Q: The target is a DUF4937 domain-containing protein from Lentzea, with this sequence: MLIKWVRCEVTDPAAFDRGQRGWGALAGLPGFLGQRGGWGEQGIAHVVAFWRSADDHAAFLAGPHDALAAAQRGTYGEIEVRLFEGDPALVASDLRCVTGEVVALEPSWTVPPAV

The starting design is a 68-residue minibinder: SFIEDIRKKVKEAKGDPKKIKKLIRFINKFLEKYEDYEDDEEIIYIIKELRKMMQELVEELIKFGEFN

Folding the sequences together gives this model.
Amino acid sequence: MLIKWVRCEVTDPAAFDRGQRGWGALAGLPGFLGQRGGWGEQGIAHVVAFWRSADDHAAFLAGPHDALAAAQRGTYGEIEVRLFEGDPALVASDLRCVTGEVVALEPSWTVPPAV
Amino acid sequence: SFIEDIRKKVKEAKGDPKKIKKLIRFINKFLEKYEDYEDDEEIIYIIKELRKMMQELVEELIKFGEFN
Repeated sequence: MLIKWVRCEVTDPAAFDRGQRGWGALAGLPGFLGQRGGWGEQGIAHVVAFWRSADDHAAFLAGPHDALAAAQRGTYGEIEVRLFEGDPALVASDLRCVTGEVVALEPSWTVPPAV
Repeated sequence: SFIEDIRKKVKEAKGDPKKIKKLIRFINKFLEKYEDYEDDEEIIYIIKELRKMMQELVEELIKFGEFN
């Protein structure tokens, strides 16, 4: 299982939040297993996504990713993206297991997998 | 060879997001086609090399500052 951790130093929190609410189309993508996110310390946003495989994530990046991401461009300064293999049990776990800090979850950023 | 031809295309695609995405879609199509050929050592080797190249292409796309 692939884990994608996105860490942003947010410069416009309201605009970032509005854009992050727009990722609902992920739910129907092949291999998408869920996404959660929220606020860390000092204006940091964390988003953690779970994918069945690296292949499924690559197809997403080559397909619908840019259209979904466009709304958040310019709302953050620094961004880090990390991809790594993880235990499927992490999908339901506390995000601090991934981020290394407590994340104040934003329910409106949560995208469940399709049934 | 097939692997050398694809590796050359990967090198030519660096810095060009449209070419990178096209290659990722091509590689994924190939991987889906050969998903059930688990017992052929030559096919297993090709799949492994293609996945390495796809990881490189993904890393290149991430450098363009895309979120999620």

How does it sit on the target?

A: Its second and third helices lie against a target helix. Binder Ile24, Met54, Val58 and Leu61 pack along target Asp55, Ala58, Leu61 and Ala62, flanked by salt bridges from binder Lys21 and Arg51. The binder's tail makes backbone hydrogen bonds and sets Phe67 in a hydrophobic pocket. All structures and binding changes here are computed, and none is confirmed by measurement.

Q: Binder Lys21 touches target Ala62 and pairs with target Asp66, while Phe67 contacts target Val6, Cys8, Phe16, Val47, Tyr76 and Ile79. Is Lys21Thr + Phe67Leu harmful or helpful?

A: Very harmful, by prediction. No reliable binding pose emerges. Losing the salt bridge or reshaping the pocket residue could each be responsible.

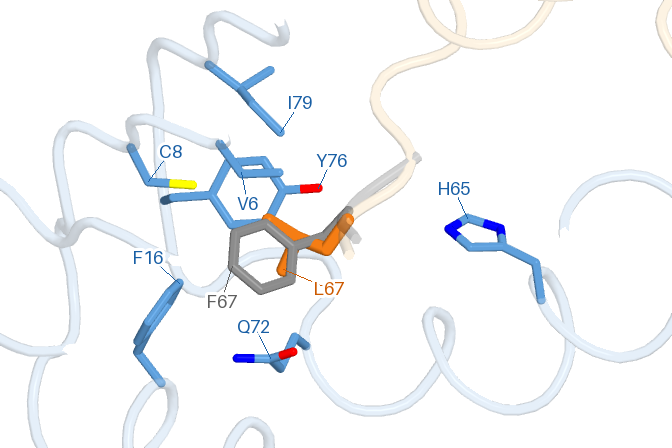
Phe67Leu near target Phe16, Tyr76 and Ile79, with the old side chain gray, the new one orange and target residues blue. The close-ups each come from a single predicted structure, whose polar contacts are dashed; some don't hold up in repeat predictions, and the text doesn't count them.

Q: Lys21Tyr + Arg25Met + Phe67Ala changes those positions plus Arg25, which hydrogen-bonds to the backbone of target Ala62. What happens to binding?

A: Predicted binding falls sharply, again without a dependable pose. Alanine probably leaves the pocket mostly empty, though its effect isn't isolated.

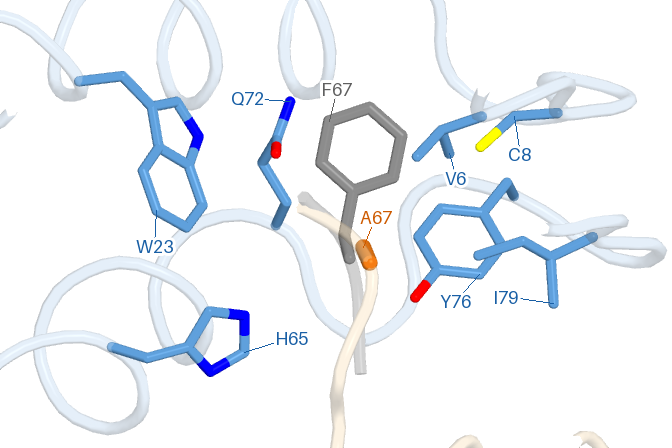
Phe67Ala near target Val6, Cys8 and Tyr76.

Q: Binder Asn68 rests on target Trp23 and makes a backbone hydrogen bond to target Lys4. What is the expected affinity change for Asn68Tyr?

A: None to speak of, so it isn't kept. Tyrosine retains both contacts and adds target Val6, Gln20, Val47 and His65. More contacts need not mean a better design.

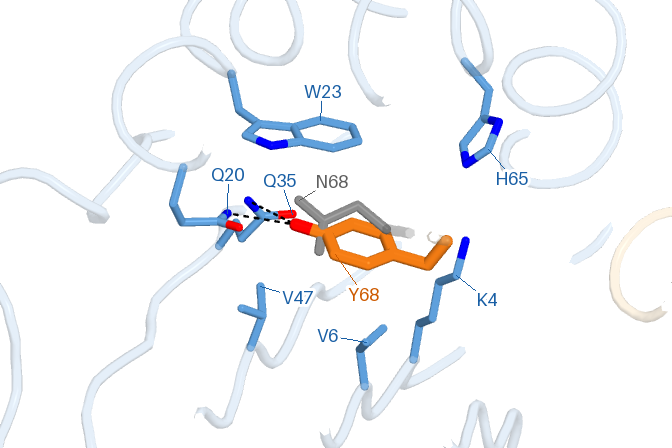
Asn68Tyr among target Lys4, Gln20 and Trp23.

Q: Binder Ile24 touches target Ala58 and Ala62, Val58 touches target Ala58 and Leu61, and Glu66 pairs with target Arg73. Does Ile24Lys + Val58Ala + Glu66Ala compromise binding?

A: Yes, severely in the prediction, which cannot place the binder with confidence. Adding charge and removing bulk likely spoils the nonpolar fit between helices.

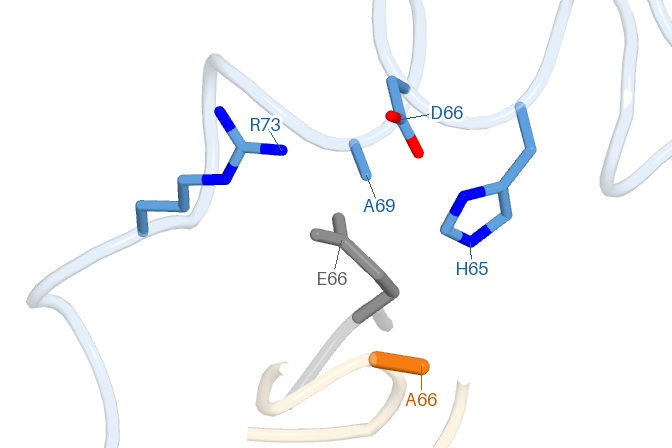
Glu66Ala, laid onto the earlier pose, near target His65 and Arg73.

Q: Binder Met54 lies against target Asp55 and Ala58. True or false: Met54Phe would boost affinity.

A: False; predicted affinity drops steeply, and no convincing pose remains. A rigid ring probably cannot fit where flexible methionine does.

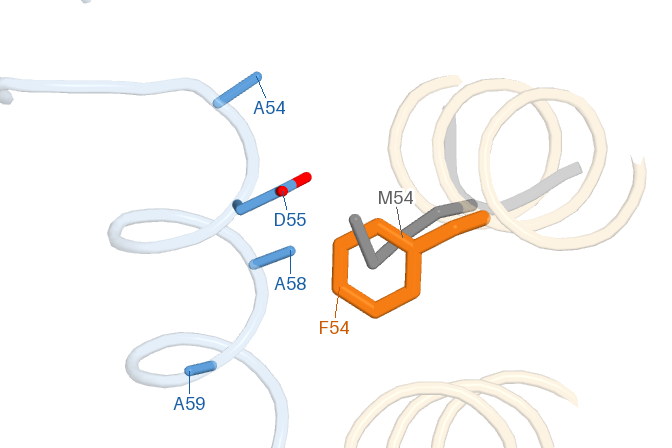
Met54Phe beside target Asp55 and Ala58.

Q: Is Lys21Val + Glu66Lys + Asn68Tyr harmful or helpful? The old residues meet target Asp66, Arg73 and Trp23, respectively.

A: It is predicted to be very harmful, leaving the pose uncertain. Asn68Tyr alone is neutral, so suspicion falls on losing Lys21 or putting a positive charge near target Arg73.

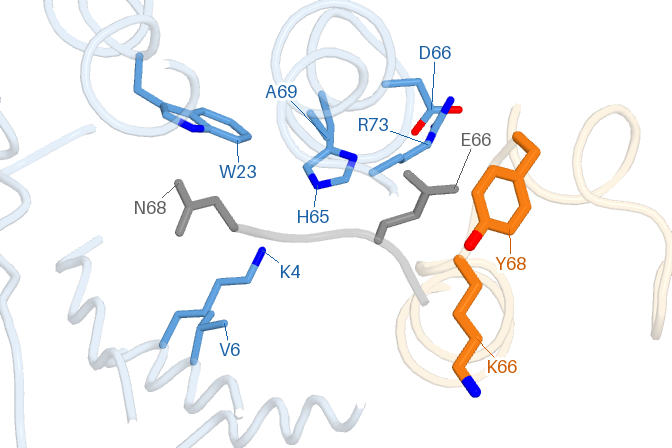
Asn68Tyr and Glu66Lys, laid onto the earlier pose, near target Trp23 and Arg73.

Q: Besides pairing with target Arg73, binder Glu66 touches target His65 and sits near the like-charged target Asp66. What happens with Glu66Trp?

A: Predicted binding stays put, and glutamate remains. Tryptophan leans on Arg73 and makes a backbone hydrogen bond to His65. That, with less repulsion, may offset the lost salt bridge.

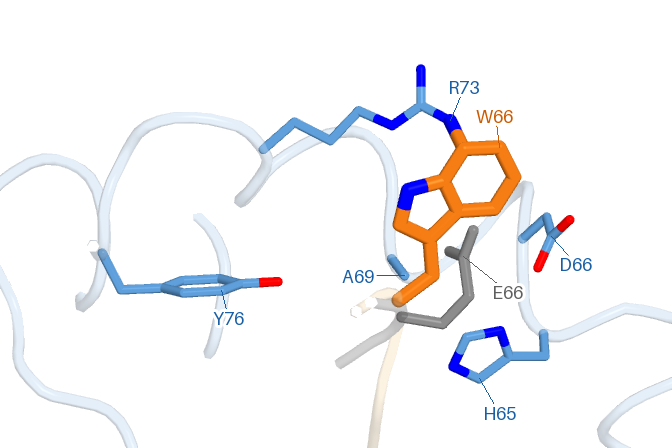
Glu66Trp near target His65, Asp66 and Arg73.

Q: What affinity change is expected for Val58Thr, where valine nestles against target Ala58 and Leu61?

A: A large decrease. Threonine only grazes that patch, and the tail loses a hydrogen bond to target Tyr76 and its salt bridge to target Arg73. The side chains are similar in size, so a hydroxyl in a nonpolar spot is the likely cost.

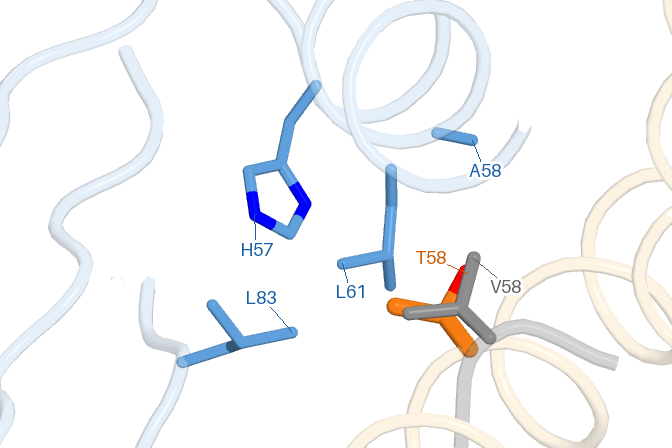
Val58Thr near target Ala58, Leu61 and Leu83.

Q: Binder Arg51 and Glu66 pair with target Asp55 and Arg73, and Ile62 covers target Val81 and Leu83. Does Arg51Asn + Ile62Val + Glu66Val compromise binding?

A: Yes, the predicted loss is large, with no trustworthy pose. Removing salt bridges while trimming a hydrophobic contact may be too much together.

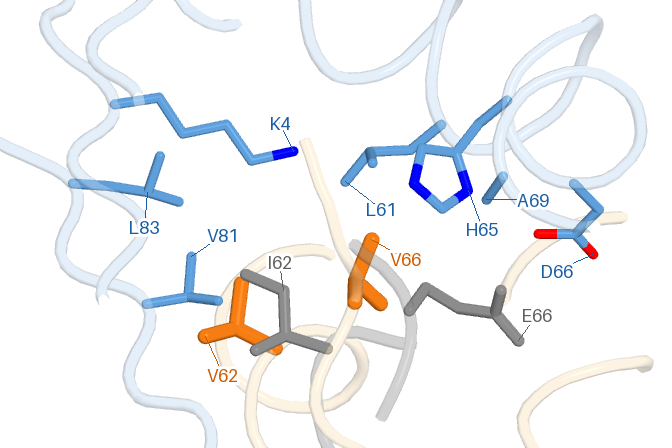
Glu66Val and Ile62Val near target His65, Val81 and Leu83.

Q: Binder Ile3 and Tyr37 make no lasting contact with the target. True or false: Ile3Val + Tyr37Asp would boost affinity.

A: False; computed affinity stays level, probably because neither replacement engages the target either. The working design is still the starting one.

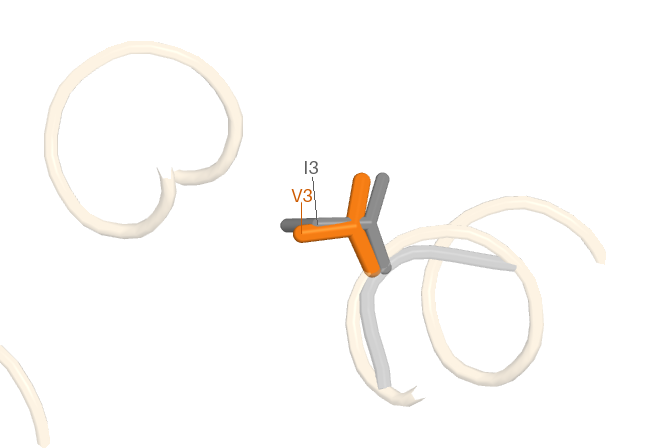
Ile3Val, with no target residue close enough to draw.

Q: On the second helix, binder Asn28 brushes target Asp55, Ala58 and Ala59, and Leu31 just reaches Asp55. Is Asn28Leu + Leu31His harmful or helpful?

A: Helpful, by prediction, and both join the working design. Leu28 packs against target Asp55 and Ala59, and His31 hydrogen-bonds to Asp55, although binder Glu66 loses its salt bridge. The pair seems to firm up a loose edge, but neither can be credited alone.

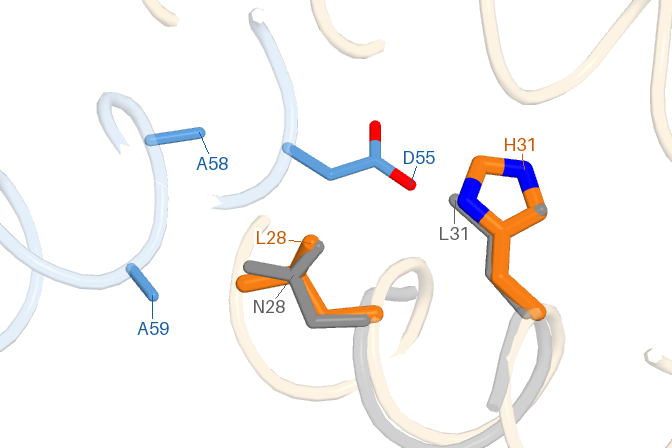
Asn28Leu and Leu31His beside target Asp55, Ala58 and Ala59.

Q: Lys22Arg + Ile44Lys + Gln55Lys changes binder residues with no consistent target contact. What happens to binding?

A: Modelled binding holds steady, so they aren't kept. The new side chains also stay off the target, which probably explains it.

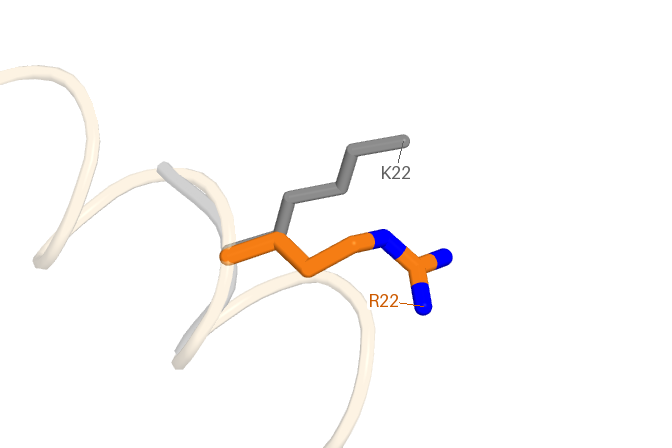
Lys22Arg, with no target residue near enough to show.

Q: Binder Ile24 meets target Ala58 and Ala62, Arg51 pairs with target Asp55, and Asn68 now contacts target Lys4, Gln20, Trp23 and Gln72. What change is expected for Ile24Val + Arg51His + Asn68Gly?

A: A large decrease in predicted affinity. Val24 keeps its partners, but His51 trades the salt bridge for a hydrogen bond, and Gly68 retains only the backbone bond to Lys4. Either loss could matter.

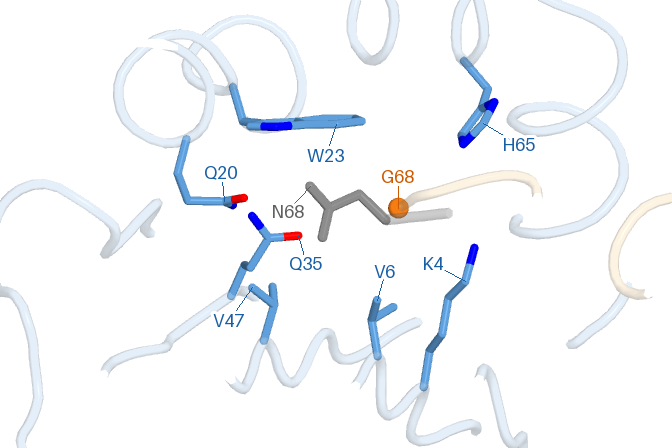
Asn68Gly near target Lys4, Gln20 and Trp23.

Q: Binder Lys21 pairs with target Asp66, Met54 touches target Asp55 and Ala58, and Glu66 contacts target His65. Does Lys21Tyr + Met54Trp + Glu66Asp compromise binding relative to the working design?

A: Yes, heavily, in the prediction. The binder sits differently, with Tyr21 on target Glu106 and Pro107, Trp54 on target Pro13 and Trp39, and its own Asp66 disengaged. A bulky ring at 54 and the missing lysine plausibly disfavor the original pose.

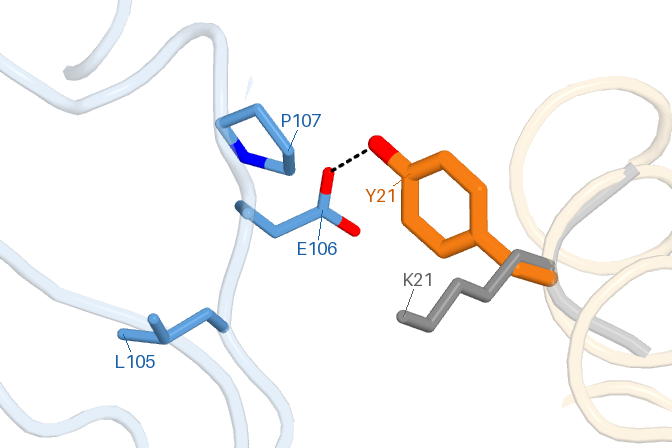
Lys21Tyr near target Glu106 and Pro107, with the old binder laid onto the new pose.

Q: Binder Pro17, in the second helix, has no stable target contact. True or false: Pro17Lys would boost affinity.

A: True, predicted affinity rises greatly, and this step is carried forward. Lys17 forms a salt bridge to target Asp66, probably reinforcing that of Lys21. The tail also regains its salt bridge to target Arg73 and adds a backbone hydrogen bond to target Tyr76.

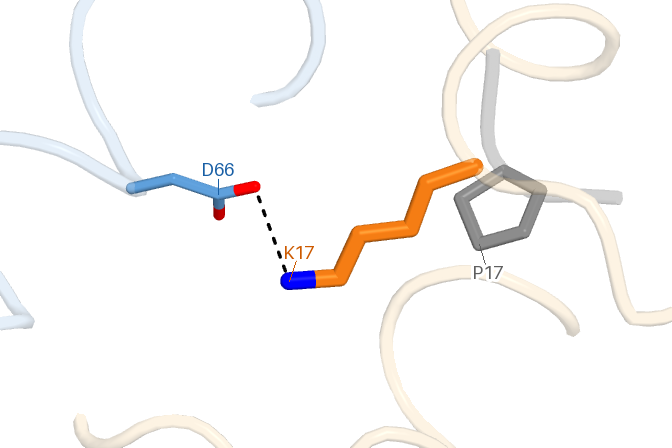
Pro17Lys beside target Asp66.

Q: Binder His31 hydrogen-bonds to target Asp55, Glu66 contacts target His65 and Arg73, and Phe67 fills the pocket. Is His31Ile + Glu66Asp + Phe67Ile harmful or helpful?

A: It is predicted to be helpful, and all three enter the working design. Ile31 only skims Asp55, binder Asp66 keeps the Arg73 salt bridge, and Ile67 packs against target Val6, Phe16, Ala69, Gln72 and Tyr76. The pocket apparently needs no aromatic ring, but the contacts don't clearly explain the gain.

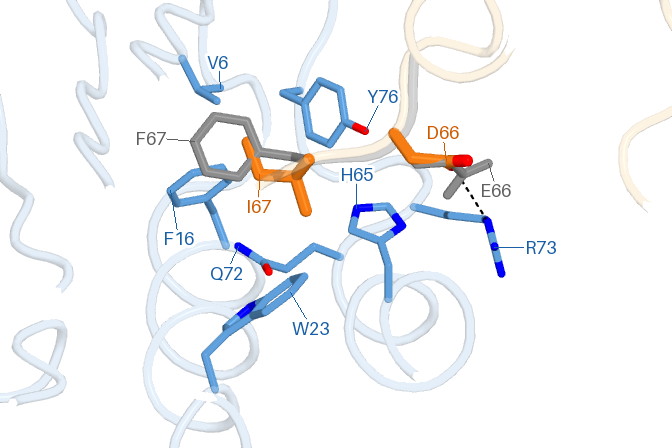
Phe67Ile and Glu66Asp near target Phe16, Arg73 and Tyr76.

Q: Leu28Glu + Asp66Arg + Ile67Thr alters the binder's contact with target Asp55 and Ala59, its partner for target Arg73, and its pocket residue. What happens to binding?

A: Predicted binding decreases sharply. Glu28 keeps only Ala59, Arg66 makes no salt bridge, and Thr67 hydrogen-bonds to target Gln72 but loses target Val6 and Phe16. Charge repulsion and a more polar pocket residue may both contribute.

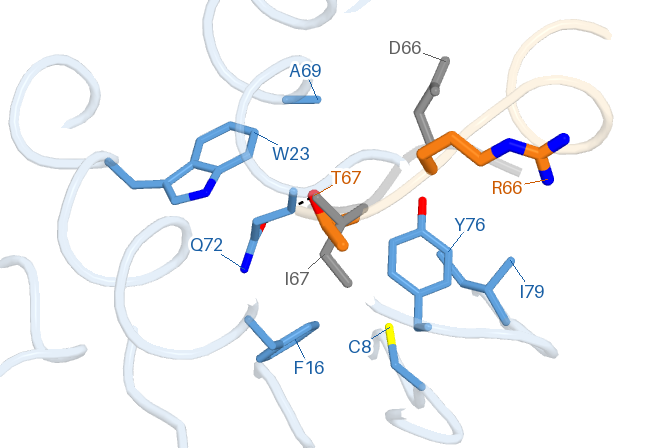
Ile67Thr and Asp66Arg near target Phe16, Gln72 and Tyr76.

Q: Binder Arg25 still hydrogen-bonds to the backbone of target Ala62. What is the expected affinity change for Arg25Ile?

A: Essentially none, so arginine stays. Isoleucine rests against Ala62, and that packing may stand in for the hydrogen bond.

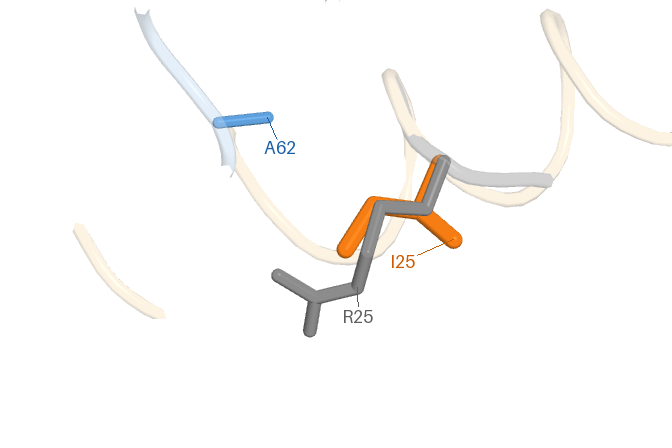
Arg25Ile beside target Ala62.

Q: Arg25Asp + Met54Lys + Asn68His changes that arginine, the methionine on target Asp55 and Ala58, and the asparagine on target Lys4, Gln20 and Trp23. Does it compromise binding?

A: Yes, predicted binding weakens. Asp25 loses touch with the target, although Lys54 pairs with Asp55 and His68 adds target Phe16, His65 and Gln72. Binder Ile67 also loses its backbone bond to target Tyr76. The losses seem to outweigh the gains, with no single cause isolated.

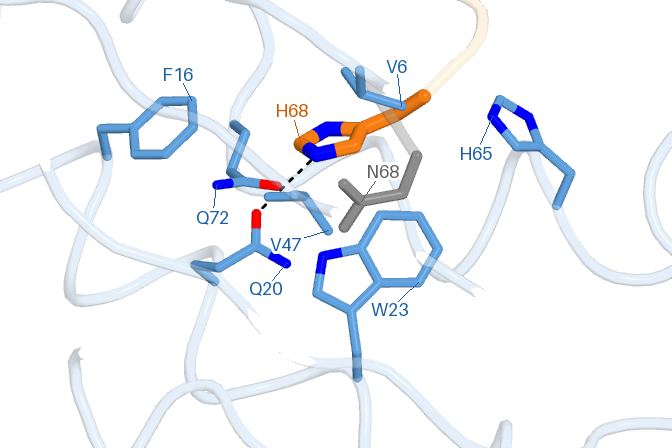
Asn68His among target Phe16, Trp23, His65 and Gln72.

Q: Which design is best overall?

A: The one carrying Pro17Lys + Asn28Leu + Leu31Ile + Glu66Asp + Phe67Ile. It has a confidently modelled interface and is predicted to bind far better than the start: SFIEDIRKKVKEAKGDKKKIKKLIRFILKFIEKYEDYEDDEEIIYIIKELRKMMQELVEELIKFGDIN

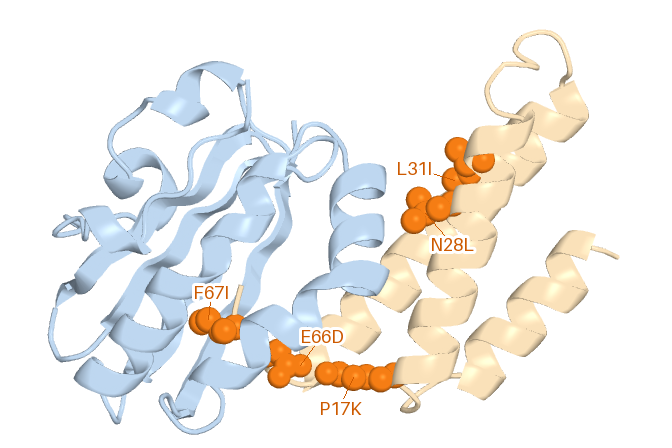
The final complex, with the target pale blue, the binder pale orange and side chains that differ from the start as orange spheres.

Q: What does this target want from a binder?

A: The predictions favor a nonpolar helical face, made of binder Ile24, Leu28, Met54, Val58, Leu61 and Ile62, bordered by positive charges: Lys17 and Lys21 for target Asp66, and Arg51 for target Asp55. In the tail, they favor backbone hydrogen bonds to target Lys4, His65 and Tyr76, with isoleucine or phenylalanine at 67 in the pocket. An acid at binder 66 suits target Arg73, though tryptophan is tolerated, and binder positions 25 and 68 also allow some variety.

The clearest things to avoid are an aromatic ring at binder 54 and a polar side chain at 58. Replacing Lys21, putting a positive charge at binder 66, or making 67 small or polar also looks unfavorable, though that evidence comes only from combined mutations.